Reading the interface between a nanobody and a DUF4242 protein

The target, a DUF4242 domain-containing protein: MPHVLAKLKNVPLETIKAILEKDKAFHASQGMYLEYLWQNADDENEVQFLFKIDNLDKTKALIHKLHTDALVQDLNANLPEMTYLK

The starting nanobody: QVQLQESGGGLVMTGGSLRLSCAVSGRAISSLEVAWFRQAPGKEREFVSGMRWDPDFTYSADSVKDRFTISRDKTKNTVYLQMNSLKPEDTAVYYCAAVYYNGIILVDDGDSYKYWGQGTQVTVSS

Here is the predicted structure of the unmutated complex.
């Protein structure tokens, strides 16, 4: 079952928790299902979160497009580092 | 860059309706998260309604979710807020805001949004 692990820096845990809770239905509409959320024990402003995903290639293409557009908008956009797991 | 221009505000009686428009230029709205915020005099800006770029997944504040509907017309590159059953507490300056969605946008936090319009006044009289 494919997964994607997101690592995001410079953001408080409670902010990401609120986003993930509010977006649960939206993520499901995109074939993404949150399984775990962790805070870095050595950096309170780094989080990692794991999605189970329905389709690896579809999710990769979607996230690539979203991040590319965000960087065109702002070269310094704070984007998660994504690791795809199968 | 992305520029936003609101229109459609005005004076309306309690129970009336208005449709606000947010014309977007510089980029296609098919790539943007767009939301409406409002600010009444002496109050903090608050989230009203927002729309994901695709699918057209929407969010609304509890106080308006049964009365206000956000929508868009990609052909006109415009986002709308249909406001029905208006109440005096809906009186505010209404702003549209936009940002490229990146997977981690808090939809109801104005600090998430990069581009802002100048606002349009809505006044609901009793």
């Amino acid at each position: 079952m494919p997964h994607v692990l997101a690592k995001l820096k410079n953001v408080p845990l409670e902010t990401i928790k609120a986003i993930l809770e509010k977006d649960k239905a939206f993520h499901a509409s995109q074939g993404m299902y949150l399984e775990y959320l962790w805070q870095n024990a050595d950096d309170e402003n780094e989080v990692q979160f794991l999605f189970k995903i329905d389709n690896l290639d579809k999710t990769k293409a979607l996230i690539h497009k979203l991040h590319t557009d965000a960087l065109v908008q702002d070269l310094n956009a704070n984007l998660p580092e994504m690791t795809y797991l199968k | 860059q992305v520029q936003l221009q609101e229109s459609g505000g005005g004076l309306v009686m309690t129970g009336g309706s208005l449709r606000l428009s947010c014309a977007v230029s510089g980029r296609a709205i098919s790539s943007l998260e767009v939301a409406w915020f409002r600010q009444a005099p002496g109050k903090e800006r608050e989230f009203v309604s927002g729309m994901r770029w695709d699918p057209d997944f929407t969010y609304s504040a509890d106080s308006v979710k049964d009365r206000f509907t956000i929508s868009r017309d990609k052909t006109k590159n415009t986002v709308y807020l249909q406001m029905n059953s208006l109440k005096p507490e809906d009186t505010a300056v209404y702003y549209c805001a936009a940002v490229y969605y990146n997977g981690i946008i808090l939809v109801d936090d104005g600090d998430s949004y990069k581009y802002w319009g100048q606002g349009t006044q809505v006044t609901v009289s009793s």

The site is mostly helical. The binder's CDR2 meets target K22, D23, A25, F26, L62 and L66, while CDR3 stretches from target L8, A18 and I19 to Q73, D74, L79 and P80. Numbering is sequential along each chain, with no antibody scheme. Every structure and outcome here is computed, and nothing is measured in a lab.

Each step mutates the binder and is compared with the parent sequence, the best design so far. Residues marked "target" are the target's, and all others are the binder's.

Problem. S30G changes a CDR1 serine that has no steady target contact. In your view, is it a predicted gain or loss for binding?

Solution. Seemingly a gain, and it joins the parent sequence. G30 only grazes target K65, but S31 now meets target D69, and P55 meets target F26 and Q30. W53 loses target L66, and Y100 loses target D69 and a backbone hydrogen bond to target Q73. Glycine's flexibility may let the loops resettle.

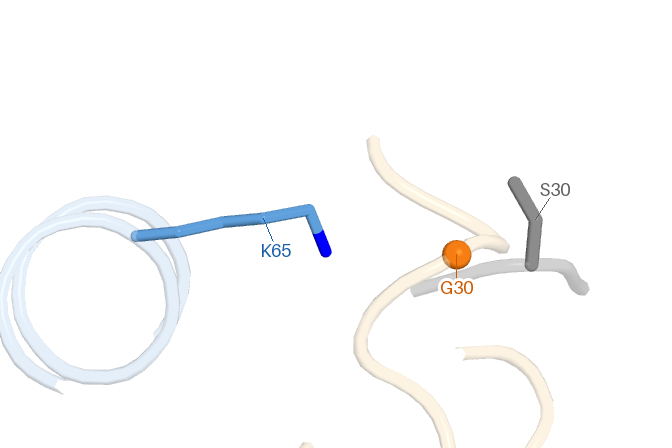
S30G beside target K65, with the old side chain gray, the new one orange and target residues blue. These views use one predicted model apiece and draw its polar contacts as dashes; the text follows the consensus of the predictions, so the two can differ.

Problem. A28, also in CDR1, has no steady contact. Does A28T leave predicted binding better or worse?

Solution. Far worse. The binder has no reliable placement on the target. A β-branched side chain might disturb the loop, but the contacts offer no explanation.

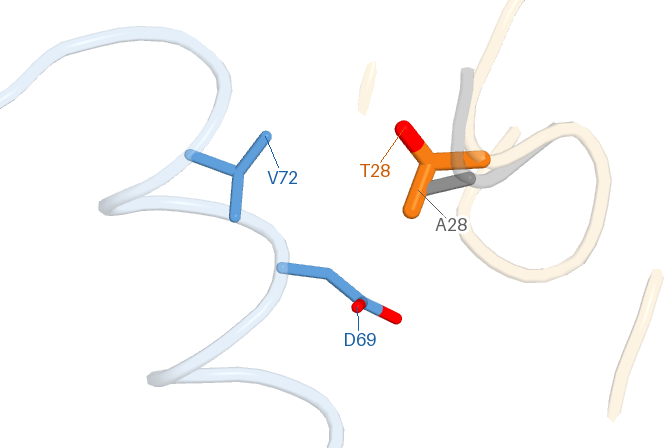
A28T with target D69 and V72.

Problem. F57 in CDR2 rests on target A25, F26 and S29. Would you tag the prediction for F57Y as better, worse or a tie?

Solution. Worse, with no trustworthy pose. Tyrosine adds only a hydroxyl, so this patch may prefer a wholly nonpolar ring.

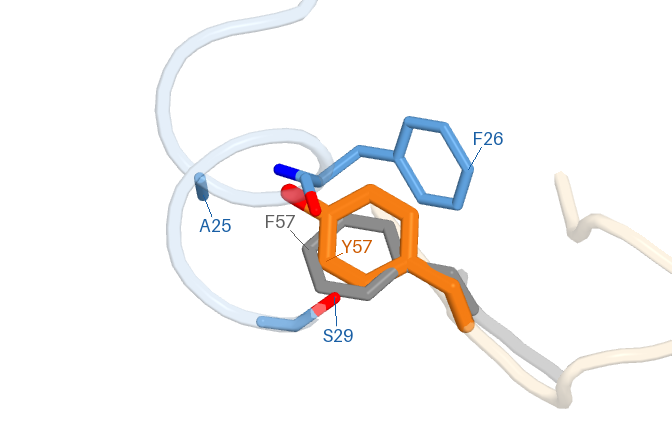
F57Y with target A25, F26 and S29.

Problem. I104 in CDR3 only brushes target L8, I16, I19 and N78. Is the I104P variant predicted to bind more tightly?

Solution. Yes, and it becomes the parent sequence. P104 nestles against target L8, I16 and I19. Y101 gains target A70, while N102 hydrogen-bonds to target D74 and lies against target A77. Proline probably holds the loop in a shape that fits this hydrophobic patch.

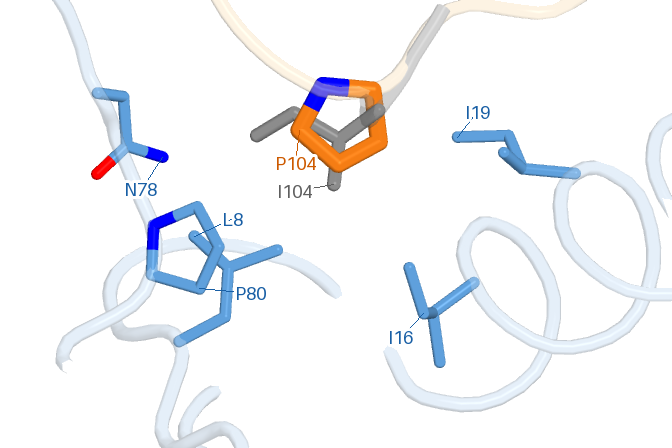
I104P with target L8, I16, I19, N78 and P80.

Problem. R52 in CDR2 forms a salt bridge with target D23 and leans on target F26. How does R52K change predicted binding?

Solution. It leaves binding about as it is, so R52 stays. Lysine keeps both interactions. W53 gains target F26, L62 and L66, while S31 loses a hydrogen bond to target D69 and D54 loses target K65. Either long, positive side chain appears to serve.

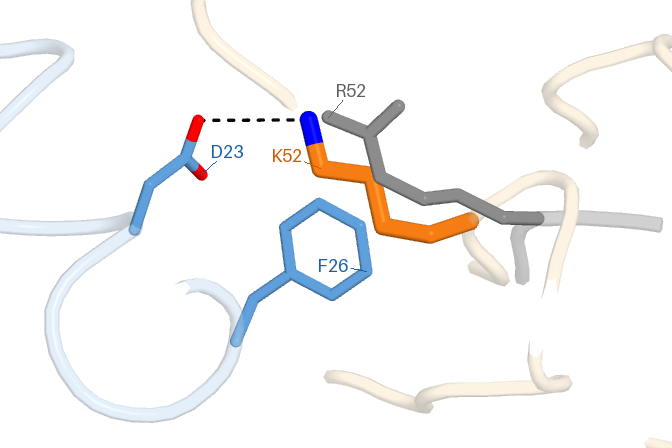
R52K with target D23 and F26.

Problem. F57N replaces the ring lying on target A25, F26 and S29 with a small amide. Would it count as affinity-maturing in the model?

Solution. No, it erodes predicted affinity. N57 still touches target F26 and hydrogen-bonds to its backbone and to target S29, but leaves target A25. D54 loses target K65, and Y101 loses target A70. As with tyrosine, polarity seems a poor trade here.

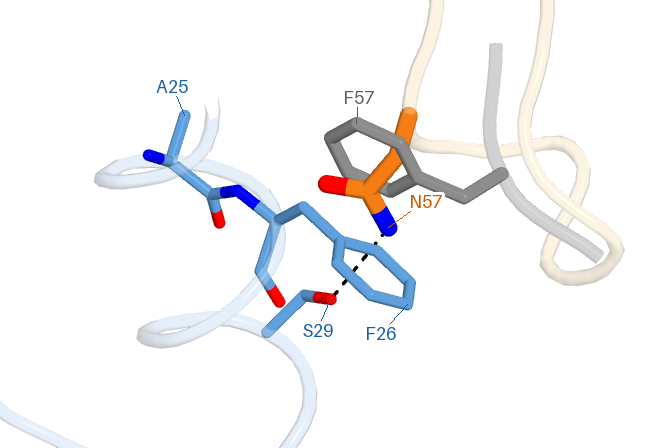
F57N with target A25, F26 and S29.

Problem. P104 sits against target L8, I16 and I19. Do you expect a gain or a loss from P104F?

Solution. A predicted loss. F104 keeps those partners and adds target F49 and P80, and Y101 hydrogen-bonds to target D23. Yet the contacts of Y101 and N102 that arrived with proline disappear. Loop shape seems to matter more than side-chain reach.

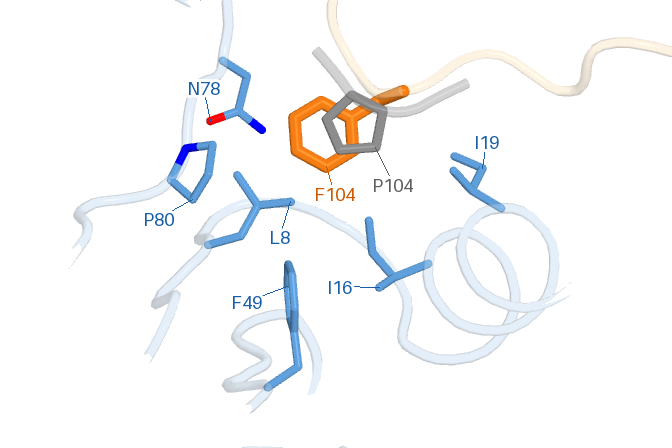
P104F with target L8, I16, I19, F49, N78 and P80.

Problem. A28T comes with I105V in CDR3. In the parent sequence, A28 grazes target Q73, and I105 grazes target I19 and D23. Does the pair leave modelled binding better or worse?

Solution. Better, and both are carried forward. The new residues make the same faint contacts and D54 loses target K65, which does not explain the gain. A28T fared very badly alone, but in a parent without P104, so its effect seems to depend on context. Neither mutation can be credited separately.

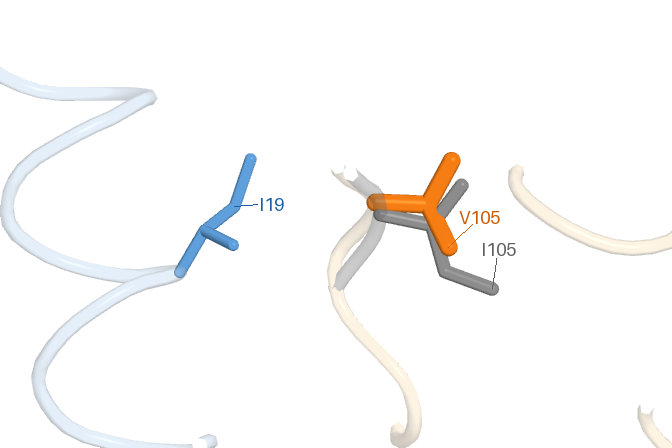
I105V with target I19.

Problem. L106 in CDR3 lies on target A18 and I19. Is the prediction for L106M better, worse or a tie?

Solution. Far worse. M106 keeps both partners, and T28, Y101 and N102 even pick up target D69, F26 and A70, respectively. The contacts do not account for the drop, though branched leucine may fit this helix more snugly than flexible methionine.

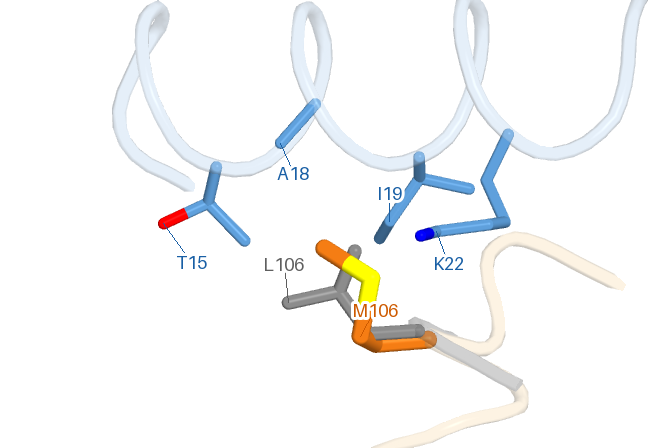
L106M with target T15, A18, I19 and K22.

Problem. N102 in CDR3 rests against target A77. Does N102I make the modelled binding tighter?

Solution. No, it is predicted to be much weaker, and no dependable pose emerges. Isoleucine cannot make the side-chain hydrogen bonds available to asparagine, and its branching may strain the loop.

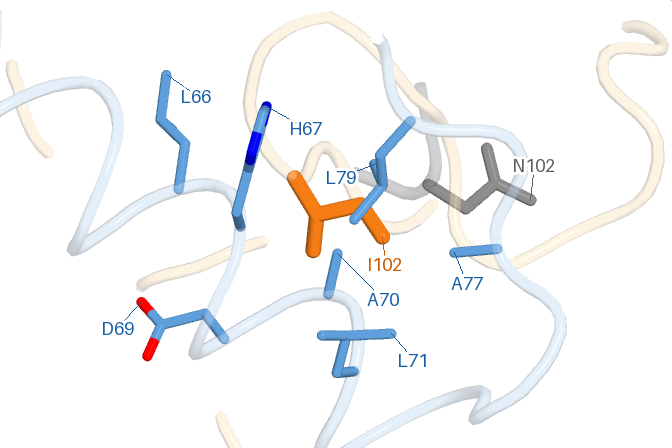
N102I overlaid on the parent's pose, with target L66, H67, D69, A70, L71, A77 and L79.

Problem. G103D and D108N both fall in CDR3. G103 skims target N78 and L79, while D108 lies against target K22 and forms a salt bridge with it. What does the pair do to predicted binding?

Solution. It erodes binding severely, leaving the placement uncertain. D108N removes the charge facing target K22, and G103D adds a charged side chain where the loop may need glycine. Either or both could be responsible.

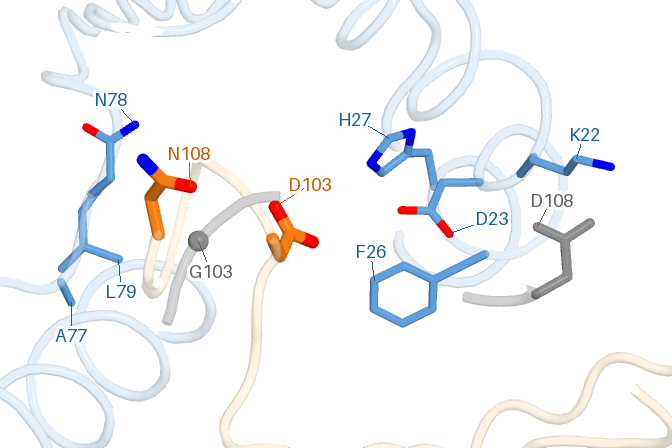
G103D and D108N overlaid on the parent's pose, with target K22, D23, F26, H27, A77, N78 and L79.

Problem. N102 touches target A77, and P104 touches target L8, I16 and I19. Would N102S with P104K be expected to mature affinity?

Solution. No, predicted affinity falls sharply. S102 merely brushes target N78 and L79, and K104 moves to target V11 and N78. A charge probably suits proline's hydrophobic patch poorly, though serine may share the blame.

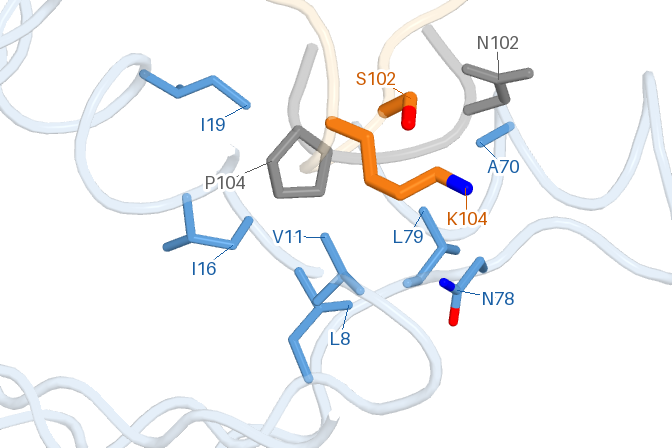
P104K and N102S with target L8, V11, I16, I19, A70, N78 and L79.

Problem. F57 covers target A25, F26 and S29, and Y100 in CDR3 leans on target Q73. Is F57M with Y100V a predicted gain or loss?

Solution. Seemingly a large loss, with no credible pose. Both positions give up an aromatic ring and, presumably, its broad packing surface. Their shares cannot be separated.

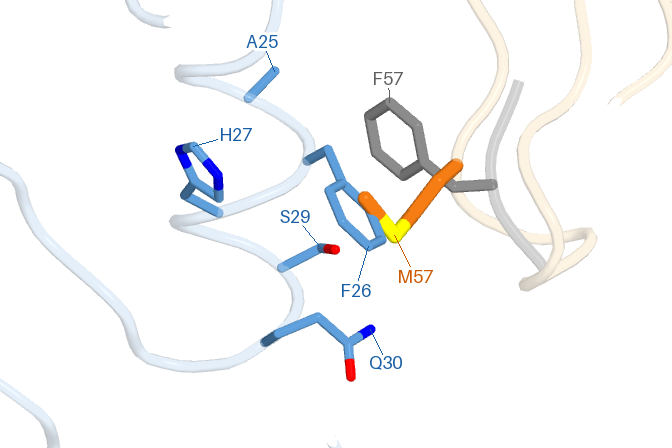
F57M overlaid on the parent's pose, with target A25, F26, H27, S29 and Q30.

Problem. Y101 in CDR3 contacts target L66, and L106 contacts target A18 and I19. Do Y101N and L106W together leave predicted binding better or worse?

Solution. Far worse, and the binder finds no convincing position. Asparagine may be too small and polar for target L66, and tryptophan may fit poorly where methionine already fell short. Neither is tested alone.

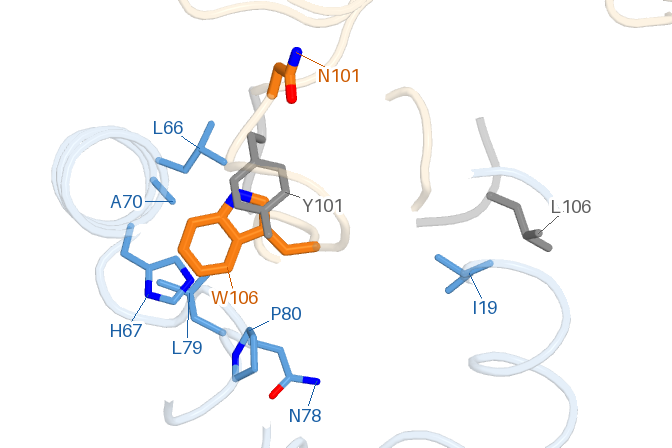
L106W and Y101N overlaid on the parent's pose, with target I19, L66, H67, A70, N78, L79 and P80.

Problem. S31 in CDR1 touches target D69, while D109 in CDR3 has no steady contact. How would you tag the prediction for S31E with D109S: better, worse or a tie?

Solution. Better, and both enter the parent sequence. E31 forms a salt bridge with target K65 and lies against target L66, despite the like charge of target D69 nearby. S109 has no steady partner. I29 gains target V72 and a backbone hydrogen bond to target Q73, W53 gains target F26, and P55 loses target F26, Q30 and L62. The salt bridge is a plausible cause, but D109S may contribute.

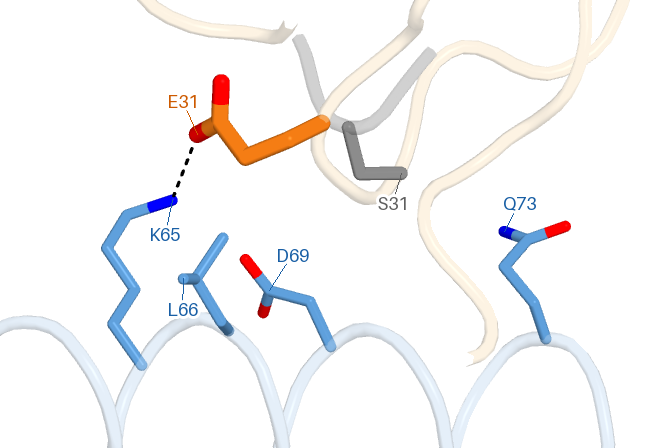
S31E with target K65, L66, D69 and Q73.

Problem. V99 in CDR3 has no steady contact, and P104 sits on target L8, I16 and I19. Is V99G with P104I predicted to bind more tightly?

Solution. No, modelled binding is far weaker, with no reliable pose. Isoleucine reverses an earlier gain, but earlier designs docked with it, so V99G may add to the damage by loosening the base of the loop.

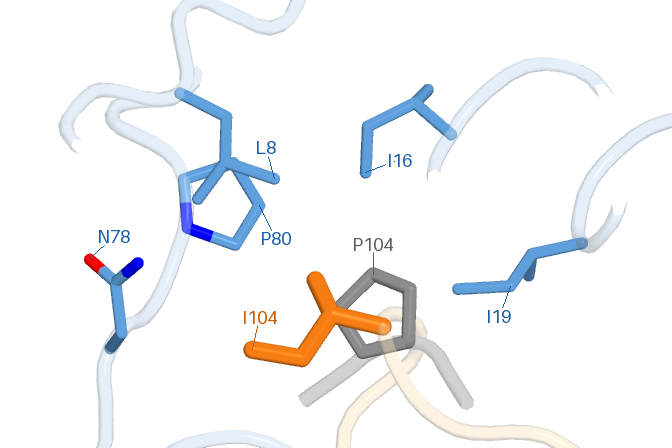
P104I with target L8, I16, I19, N78 and P80.

The best design overall carries A28T, S30G, S31E, I104P, I105V and D109S. It is predicted to bind far better than the start, with a confidently modelled interface.

Its sequence: QVQLQESGGGLVMTGGSLRLSCAVSGRTIGELEVAWFRQAPGKEREFVSGMRWDPDFTYSADSVKDRFTISRDKTKNTVYLQMNSLKPEDTAVYYCAAVYYNGPVLVDSGDSYKYWGQGTQVTVSS

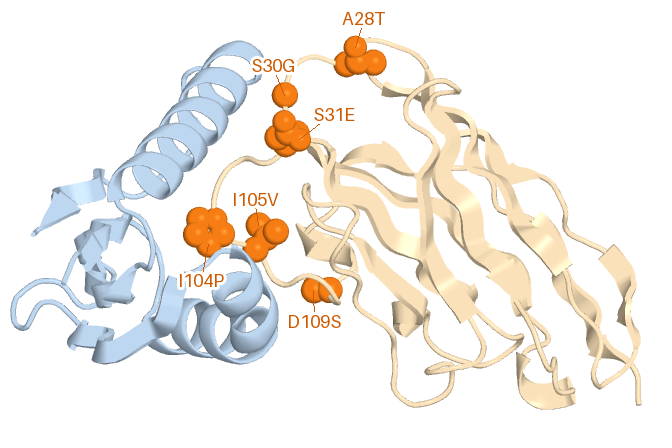
The final complex, with the target pale blue, the binder pale orange and side chains that differ from the start as orange spheres.

What does this target want from a binder? The predictions favor nonpolar packing flanked by matched charges. They favor phenylalanine at 57 over target A25, F26 and S29, proline at 104 against target L8, I16 and I19, and leucine at 106 on target A18 and I19. W53, Y100 and Y101 supply further aromatic packing around target F26, L62, L66 and Q73, though none is varied alone.

Among polar positions, the predictions accept arginine or lysine at 52 for target D23 and favor asparagine at 102 near target D74 and A77. Acidic residues at 108 and 31 pair with target K22 and K65, although the evidence for both comes from paired mutations. Glycine is favored at 30, apparently for loop freedom.

The predictions disfavor polar replacements at 57, phenylalanine at 104, methionine at 106 and isoleucine at 102, and less directly a charge at 103 or 104 or glycine at 99. Extra contacts alone do not make a better design in these models, and keeping the shape of CDR3 appears to count for more.